# Mutational analysis of a nanobody modelled against an AAA+ ATPase

The target was an AAA+ superfamily ATPase from Gammaproteobacteria.

Target sequence, possibly a single domain: MPLVIEQDDRLWGVEVKKVASVQSKDGRGLARLAEQAGPSWQGGILLYTGTNTLRLEDIPSAFAVPMDQLWNKDIR

Starting nanobody, numbered sequentially: QVQLQESGGGLVQAGGSLRLSCAASGRTFRILAQGWFRQAPGKEREFVAAIFWDEASTYDADSVKGRFAISRDNAKNTVYLQMNSLKPEDTAVYYCAALIAVVAGGGLRIESYWGQGTQVTVSS

Co-folded model of the target and the binder:
């Protein structure tokens, strides 16, 4: 299940999957959350173990983001 | 804001065991993943092990597979690295890290936070 972040009437989702390539099934939790949130939905992130940031086309304002890039941005 | 504090490092003989701890404080409900990295003198920092928010998903580097195990105690907001069958090549500074969800400027970001490190020295 995604981590839900609410601020005022705005809602974001974050989900983590141990996959190197994103398939449509990997975004189901975020898709369900976006549907349930309706107008409150602001966007989502799927953290995964691949290499490229990708748009999740079936989910408004949602992206798959490489976890390794986030660890490595902390320069040391 | 999350603060991470490692403990449990020290000197141990080859074949021995140590358990590292990483206590988290602050906005810990935004943690998405936590992990351990290590850096030996003159070498680049390398990934050791990580545990995901859902607690069911862990992964570790091939070099430590079967010897190290990462776990989490939700009640204490603490992540552990159990290190068994230690070898001299495991000698390094071990760092705890966390990936944190941050909402700023109307957008969602994922940021990393790091502890100061704890020294592990394995003698032969």
């Amino acid at each position: 299940m995604p981590l839900v972040i609410e601020q005022d009437d705005r809602l974001w989702g974050v989900e983590v999957k141990k996959v190197a390539s994103v398939q449509s099934k990997d975004g189901r939790g975020l898709a369900r959350l976006a549907e349930q949130a309706g107008p409150s939905w602001q966007g989502g992130i799927l953290l995964y173990t691949g290499t490229n940031t990708l748009r999740l086309e079936d989910i408004p304002s949602a992206f798959a983001v490489p976890m390794d890039q986030l660890w490595n941005k902390d320069i040391r | 804001q999350v603060q991470l504090q490692e403990s449990g490092g020290g000197l141990v003989q080859a074949g021995g065991s140590l358990r590292l701890s990483c206590a988290a404080s602050g906005r810990t409900f935004r943690i998405l993943a936590q992990g351990w990295f290590r850096q030996a003198p003159g070498k680049e920092r390398e990934f050791v092990a990580a545990i995901f928010w859902d607690e069911a998903s862990t992964y570790d580097a091939d070099s430590v597979k079967g010897r190290f195990a990462i776990s989490r105690d939700n009640a204490k907001n603490t992540v552990y690295l159990q290190m068994n069958s230690l070898k001299p090549e495991d000698t390094a500074v071990y760092y705890c890290a966390a990936l944190i969800a941050v909402v700023a400027g109307g957008g969602l970001r994922i940021e990393s936070y790091w502890g100061q490190g704890t020294q592990v020295t394995v003698s032969s």

Nothing was measured experimentally; all structures and binding effects were computational predictions.

## 1. L32H+A97I

The main finding for L32H+A97I was that it greatly weakened the predicted interaction relative to the starting nanobody, which remained the working design. In the binder's CDR1, L32 had rested against the target's L3, V14 and L47, whereas histidine found no stable partner, perhaps being too polar for this patch. In CDR3, A97 had packed against target W71, which the larger isoleucine only grazed.

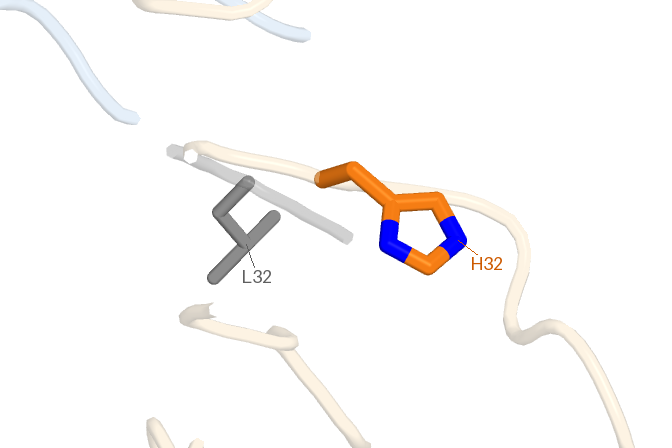
L32H, with the old binder laid onto the new pose and no target residue near enough to draw; close-ups show old side chains in gray, new ones in orange and target residues in blue. The close-ups each come from a single predicted structure, whose polar contacts are dashed; the description keeps to bonds found in a majority of the models.

## 2. F52M+L108G

As far as predicted binding went, F52M+L108G was highly detrimental. At CDR2 position 52, methionine kept phenylalanine's contacts with target V16 and M67 but lost K18. In CDR3, L108 had covered the target's W12, V14 and I45, while glycine merely brushed W12. Removing the side chain probably left this hydrophobic strand surface exposed, although the two mutations were not assessed separately.

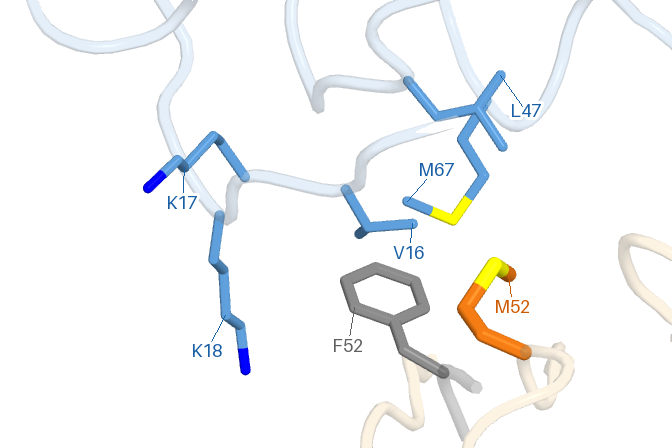
F52M beside target V16, K17, K18, L47 and M67.

## 3. A33L+F52V

The A33L+F52V variant showed much poorer predicted binding. A33 in CDR1 had lain against W71 on a target helix, but leucine made no lasting contact despite its greater reach. Valine at binder position 52 retained target V16 and gave up K18 and M67. The whole nanobody also shifted, so these losses may have reflected repositioning as much as local fit.

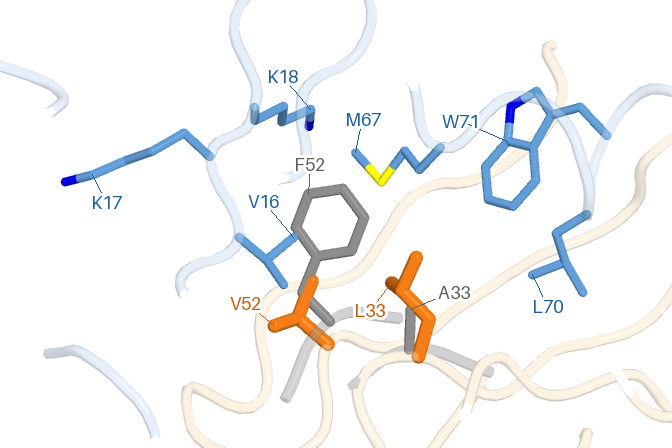
A33L+F52V with target V16, K18, M67, L70 and W71.

## 4. L32S+G35L+L108I

In the presence of L32S+G35L+L108I, modelled binding appeared severely diminished. The complex could not be placed reliably, leaving only the former contacts to interpret. Serine shortened the binder side chain that had met target L3, V14 and L47, leucine added bulk to CDR1 beside target W71, and isoleucine altered the branching opposite target W12, V14 and I45. Any of these could have contributed.

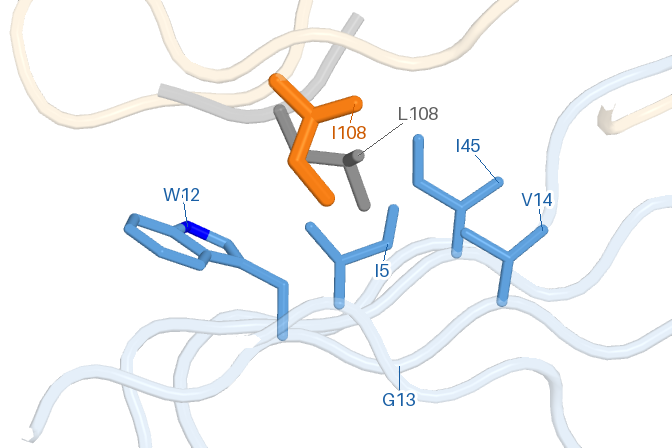
L108I near target I5, W12, V14 and I45.

## 5. V103S+L108F

With V103S+L108F, the binder's predicted hold on the target was looser. In CDR3, position 103 traded packing against target W12 for a hydrogen bond to Q7. The binder's F108 kept target W12 and reached I5, but abandoned V14 and I45. The new polar bond may have been poor compensation for the lost hydrophobic packing, since serine and glutamine can also bond to water.

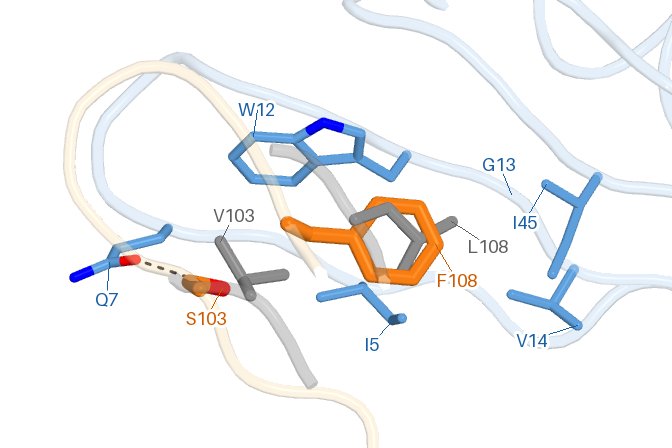
V103S+L108F with target I5, Q7, W12, V14 and I45.

## 6. G35E+L108E

When G35E+L108E was tried, binding dropped sharply according to the model. No dependable arrangement of the complex emerged. The binder's G35 had sat at the edge of target W71, and its L108 against target W12, V14 and I45. Both glutamates would therefore have faced nonpolar surfaces, where burying a charge without a partner is usually costly.

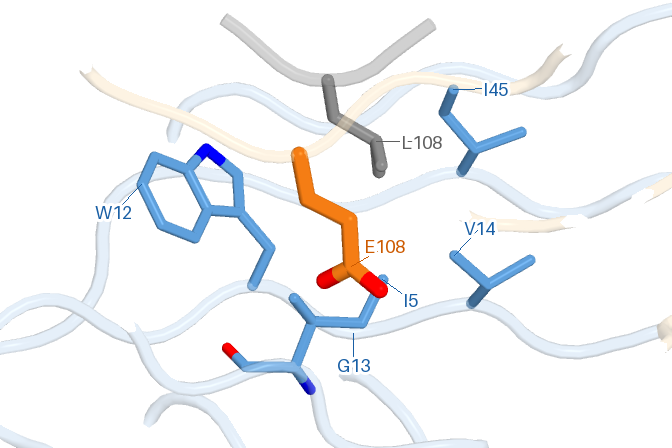
L108E laid onto the earlier design's pose, beside target I5, W12, V14 and I45.

## 7. F52S+S57D

The notable point about F52S+S57D was that it strengthened the predicted interaction, and this variant became the working design. Of the target residues met by F52, serine kept V16 and released K18 and M67. Nearby in CDR2, S57 had lacked a consistent contact, but aspartate settled against target K18, while the binder's W114 gained target I75. An acidic group plausibly suited the lysine better than an aromatic ring had, although neither mutation could be credited alone.

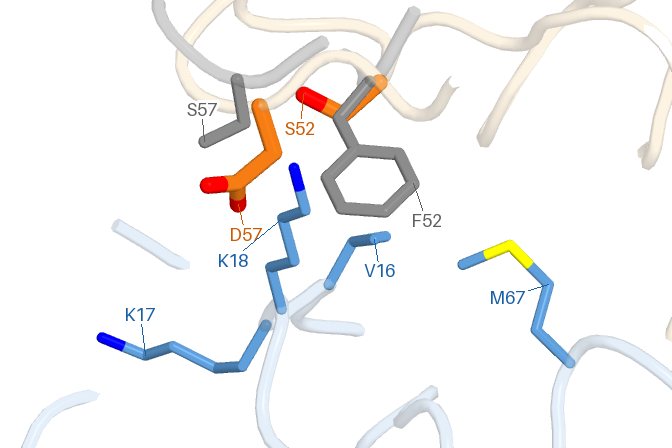
F52S+S57D beside target V16, K17, K18 and M67.

## 8. L32W+L108P

For computed binding, adding L32W+L108P to the new working design was strongly detrimental. The binder's L32 had contacted target V14 and L47, and its L108 target W12 and I45; the variant could not be positioned with any certainty. Tryptophan may have been too bulky for the first site, while proline could have distorted the CDR3 backbone at the second.

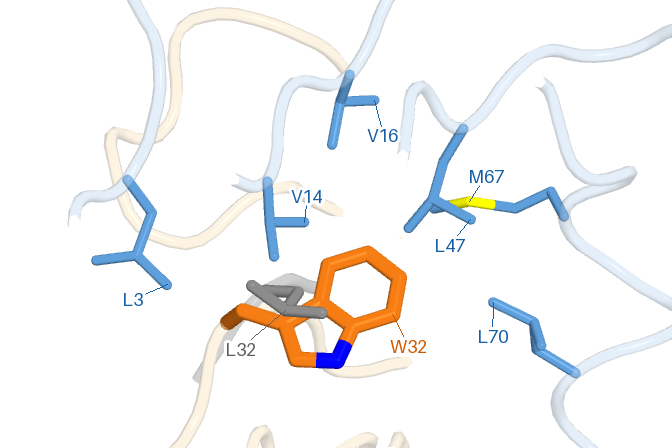
L32W among target L3, V14, V16, L47, M67 and L70.

## 9. A33F+L99I+S112W

The A33F+L99I+S112W variant displayed poorer binding in the model. Whereas the binder's A33 had touched only target W71, phenylalanine also reached V16, L47, M67 and L70. In CDR3, position 99 kept target L70 and W71 but lost M67, and W112 packed against target L70, which serine had skimmed. However, the binder's L32, S52 and A97 each lost a contact, suggesting that the added bulk displaced existing packing.

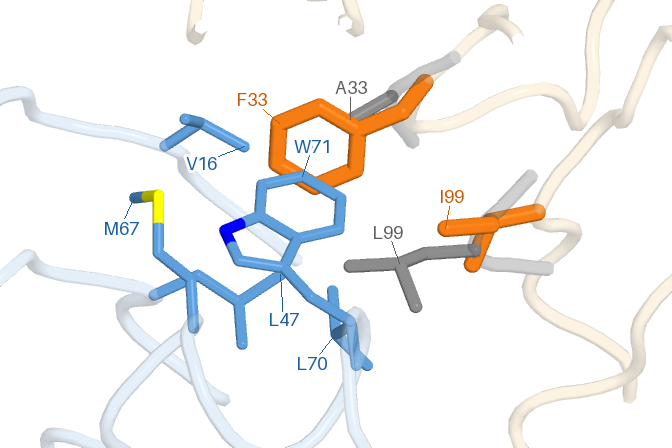
A33F+L99I with target V16, L47, M67, L70 and W71.

## 10. Y59I+L99V

With Y59I+L99V present, predicted binding appeared greatly reduced. Y59 in CDR2 had lain against target K18 and T49, and L99 in CDR3 against target M67, L70 and W71. The smaller, β-branched replacements may have failed to span these surfaces, but the modelled complex was too uncertain to show this.

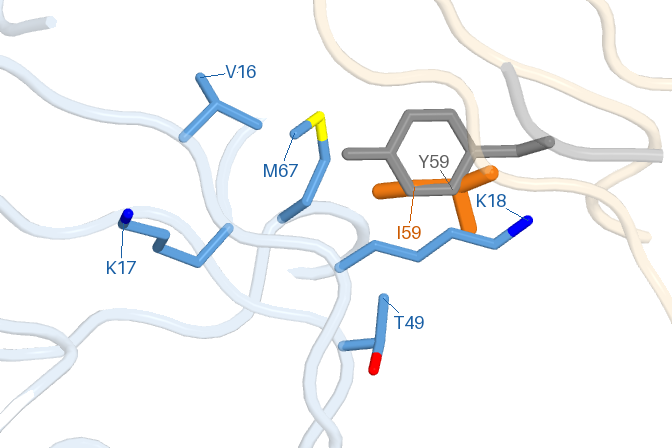
Y59I near target V16, K18, T49 and M67.

## 11. Q34Y+A97Q

The effect of Q34Y+A97Q was a far looser predicted hold on the target. In CDR1, tyrosine lost the marginal contact that Q34 had made with target W71. The binder's Q97 stayed against that tryptophan and added a hydrogen bond to the backbone of target L70. Meanwhile, binder L32 lost target L47 and binder A33 lost target W71, so disturbed CDR1 packing may have outweighed the new bond.

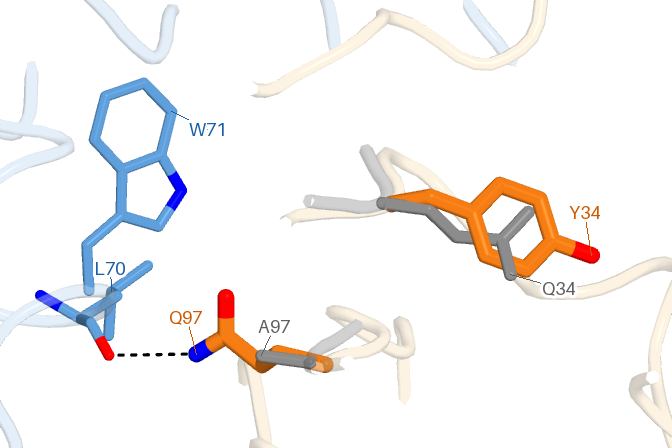
Q34Y+A97Q beside target L70 and W71.

## 12. R30S+L32W+S112N

On testing R30S+L32W+S112N, computed binding fell steeply. No trustworthy binding geometry was obtained. In the working design, R30 of CDR1 had leaned on target L3 and I5, presumably through an aliphatic stretch that serine lacks, while binder S112 had scarcely met target L70. This was the second unfavorable design containing L32W, consistent with crowding at target V14 and L47, though not proof of it.

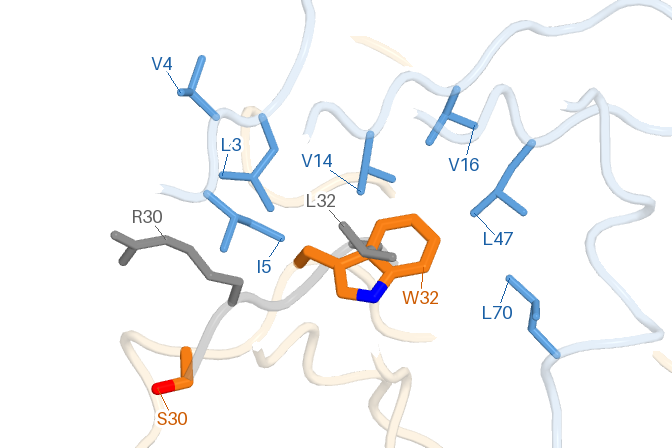
R30S+L32W with target L3, I5, V14, V16 and L47.

## 13. A33W+S52M+A98I

The essential result for A33W+S52M+A98I was a much weaker predicted interaction. The binder's A33 had contacted target W71, which A98 in CDR3 only approached, and its S52 had contacted target V16. All three mutations enlarged small residues, making steric crowding a reasonable inference, but there was no reliable structure against which to check it.

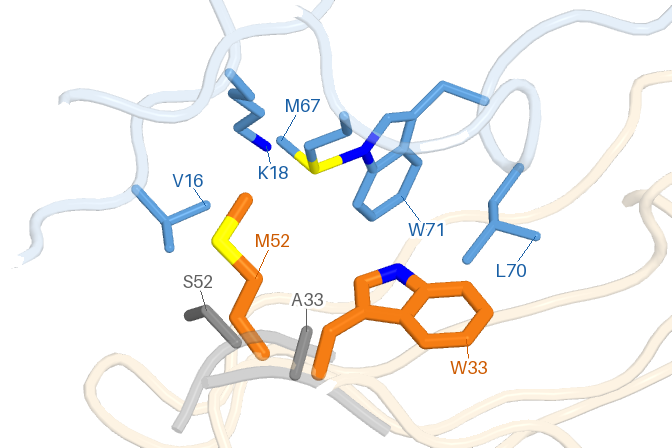
A33W+S52M near target V16, K18, M67, L70 and W71.

## 14. A33T+Y59I+I110L

In terms of expected binding, A33T+Y59I+I110L was very harmful. Binder positions 33 and 59 kept their partners and added target V16 and M67, respectively. In CDR3, I110 had bridged target I45, L47 and L70, whereas leucine missed L47. That loss, or a threonine hydroxyl in nonpolar surroundings, may have mattered, but the contacts did not account for so large a decline.

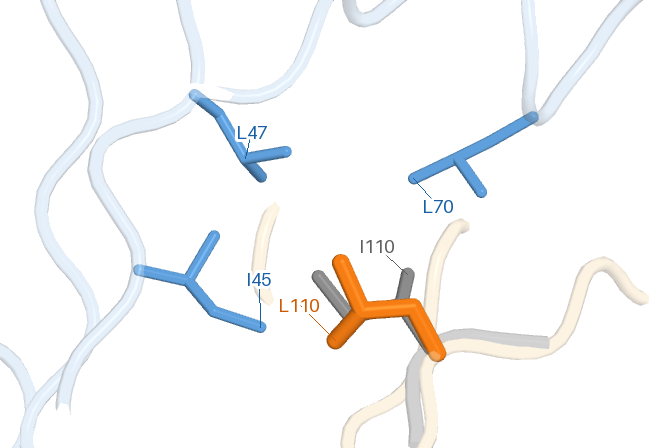
I110L beside target I45, L47 and L70.

## 15. A33I+I100V

The A33I+I100V variant showed better predicted binding and became the working design, retaining F52S+S57D. The binder's I33 kept alanine's contact with target W71 and extended to M67, while CDR3 position 100 had no persistent partner before or after. Elsewhere, binder L108 gained target V14, though other contacts lapsed, including that of binder I110 with target L47. Isoleucine may have fitted the helical surface particularly well, but an indirect effect of I100V on the loop could not be excluded.

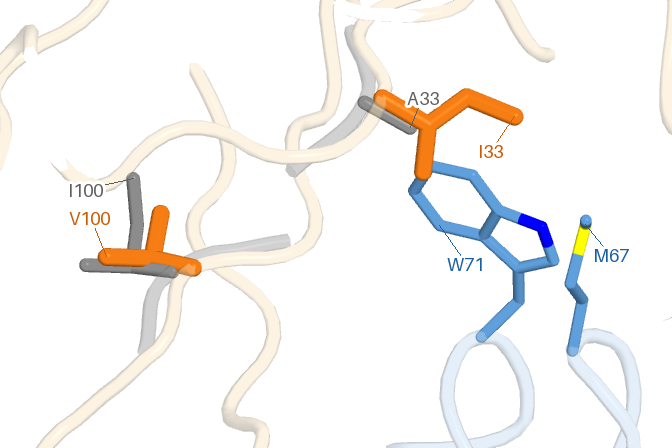
A33I+I100V with target M67 and W71.

## 16. Y59F+I110L

Once Y59F+I110L was introduced, modelled binding appeared greatly diminished. Without its hydroxyl, binder residue 59 still met target K18, T49 and M67, and added V16. Leucine at binder position 110 kept target I45 and L70 but lost V14, and the neighboring L108 withdrew from target V14 and I45. Both designs containing I110L thus fared badly, hinting that isoleucine's shape mattered, although both also replaced Y59.

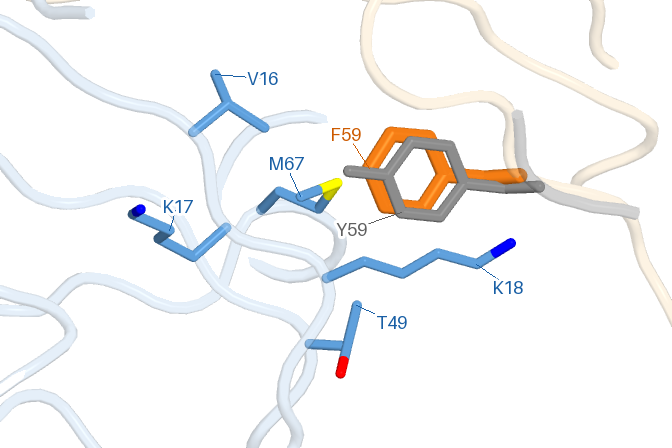
Y59F beside target V16, K18, T49 and M67.

## 17. D57A+L99M

D57A+L99M left the binder's predicted grip considerably looser. Alanine at binder position 57 removed the negative charge beside target K18 and hardly reached that residue. Methionine at binder position 99 kept target L70 but exchanged M67 and W71 for L47. The design therefore probably sacrificed both electrostatic complementarity and packing on the helix, in unknown proportions.

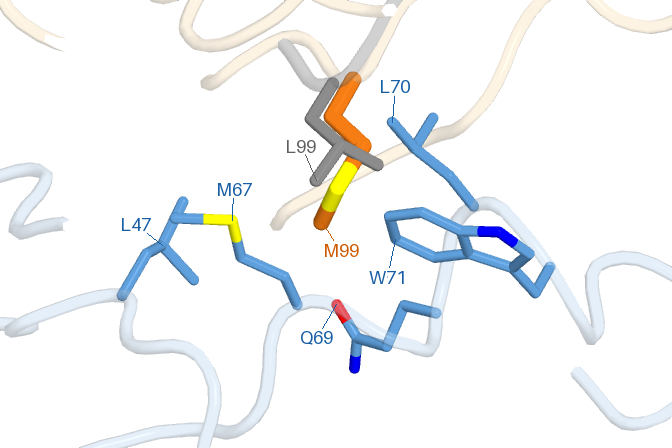
L99M among target L47, M67, L70 and W71.

## 18. F29S+Q34V+A56G

When F29S+Q34V+A56G was tried, binding rose according to the model, and the mutations were carried forward. In CDR1, residue 29 only grazed target L3 before and after, and V34 made faint contact with target W71 where glutamine had made none consistently. CDR2 position 56 remained without a stable partner. The clearer gains lay elsewhere: binder E55 hydrogen-bonded to the backbone of target M1, and binder V103 reached target I5. Glycine's flexibility may have helped the adjacent E55 to reorient, but the mutated residues' own contacts explained little.

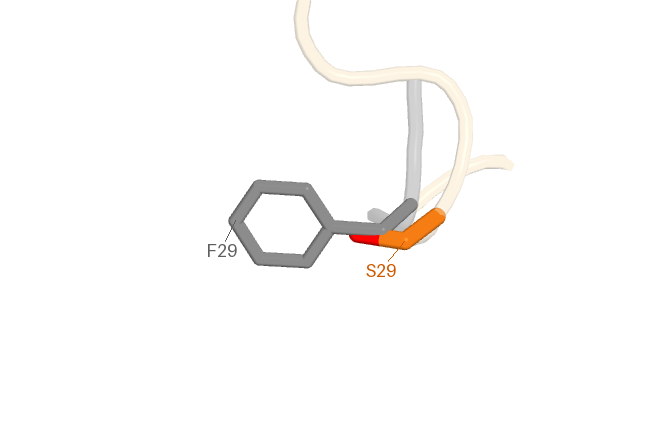
F29S, with no target residue near enough to be drawn.

## The resulting design and the target's preferences

Design 18 was the best overall, with predicted binding far better than that of the starting nanobody and a confidently modelled interface. It carried F29S+A33I+Q34V+F52S+A56G+S57D+I100V.

Final sequence: QVQLQESGGGLVQAGGSLRLSCAASGRTSRILIVGWFRQAPGKEREFVAAISWDEGDTYDADSVKGRFAISRDNAKNTVYLQMNSLKPEDTAVYYCAALVAVVAGGGLRIESYWGQGTQVTVSS

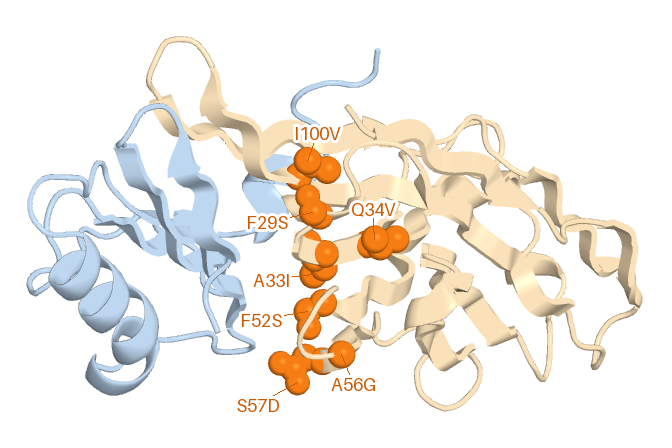
The final complex, with the target in pale blue, the binder in pale orange and side chains that differ from the start as orange spheres.

The predictions favored a binder that covered the target's hydrophobic strands and adjoining helix with medium-sized aliphatic side chains. In the final model, binder L32 met target L3, V14 and L47; binder L108 met target W12, V14, G44 and I45; and binder I110 met target I45, L47 and L70. The binder's I33, F37, A97 and L99 surrounded target W71, while its R30 and V103 adjoined target I5. Shape appeared as important as hydrophobicity, since the design with isoleucine at position 33 improved while those with leucine, threonine, phenylalanine or tryptophan did not.

Polar residues were favored in CDR2, where a small S52 accompanied an acidic D57 beside target K18. That lysine also lay against binder Y59 and formed a backbone hydrogen bond with binder T58, while binder E55 engaged target M1.

The predictions argued against replacing binder L32, Y59, L99, L108 or I110, even conservatively, against enlarging its G35 or A97, and against placing charges or tryptophans opposite the hydrophobic surface. Because every design combined mutations, these remained inferences about individual positions. Taken together, they favored preserving the aliphatic core and adding polar complementarity around it.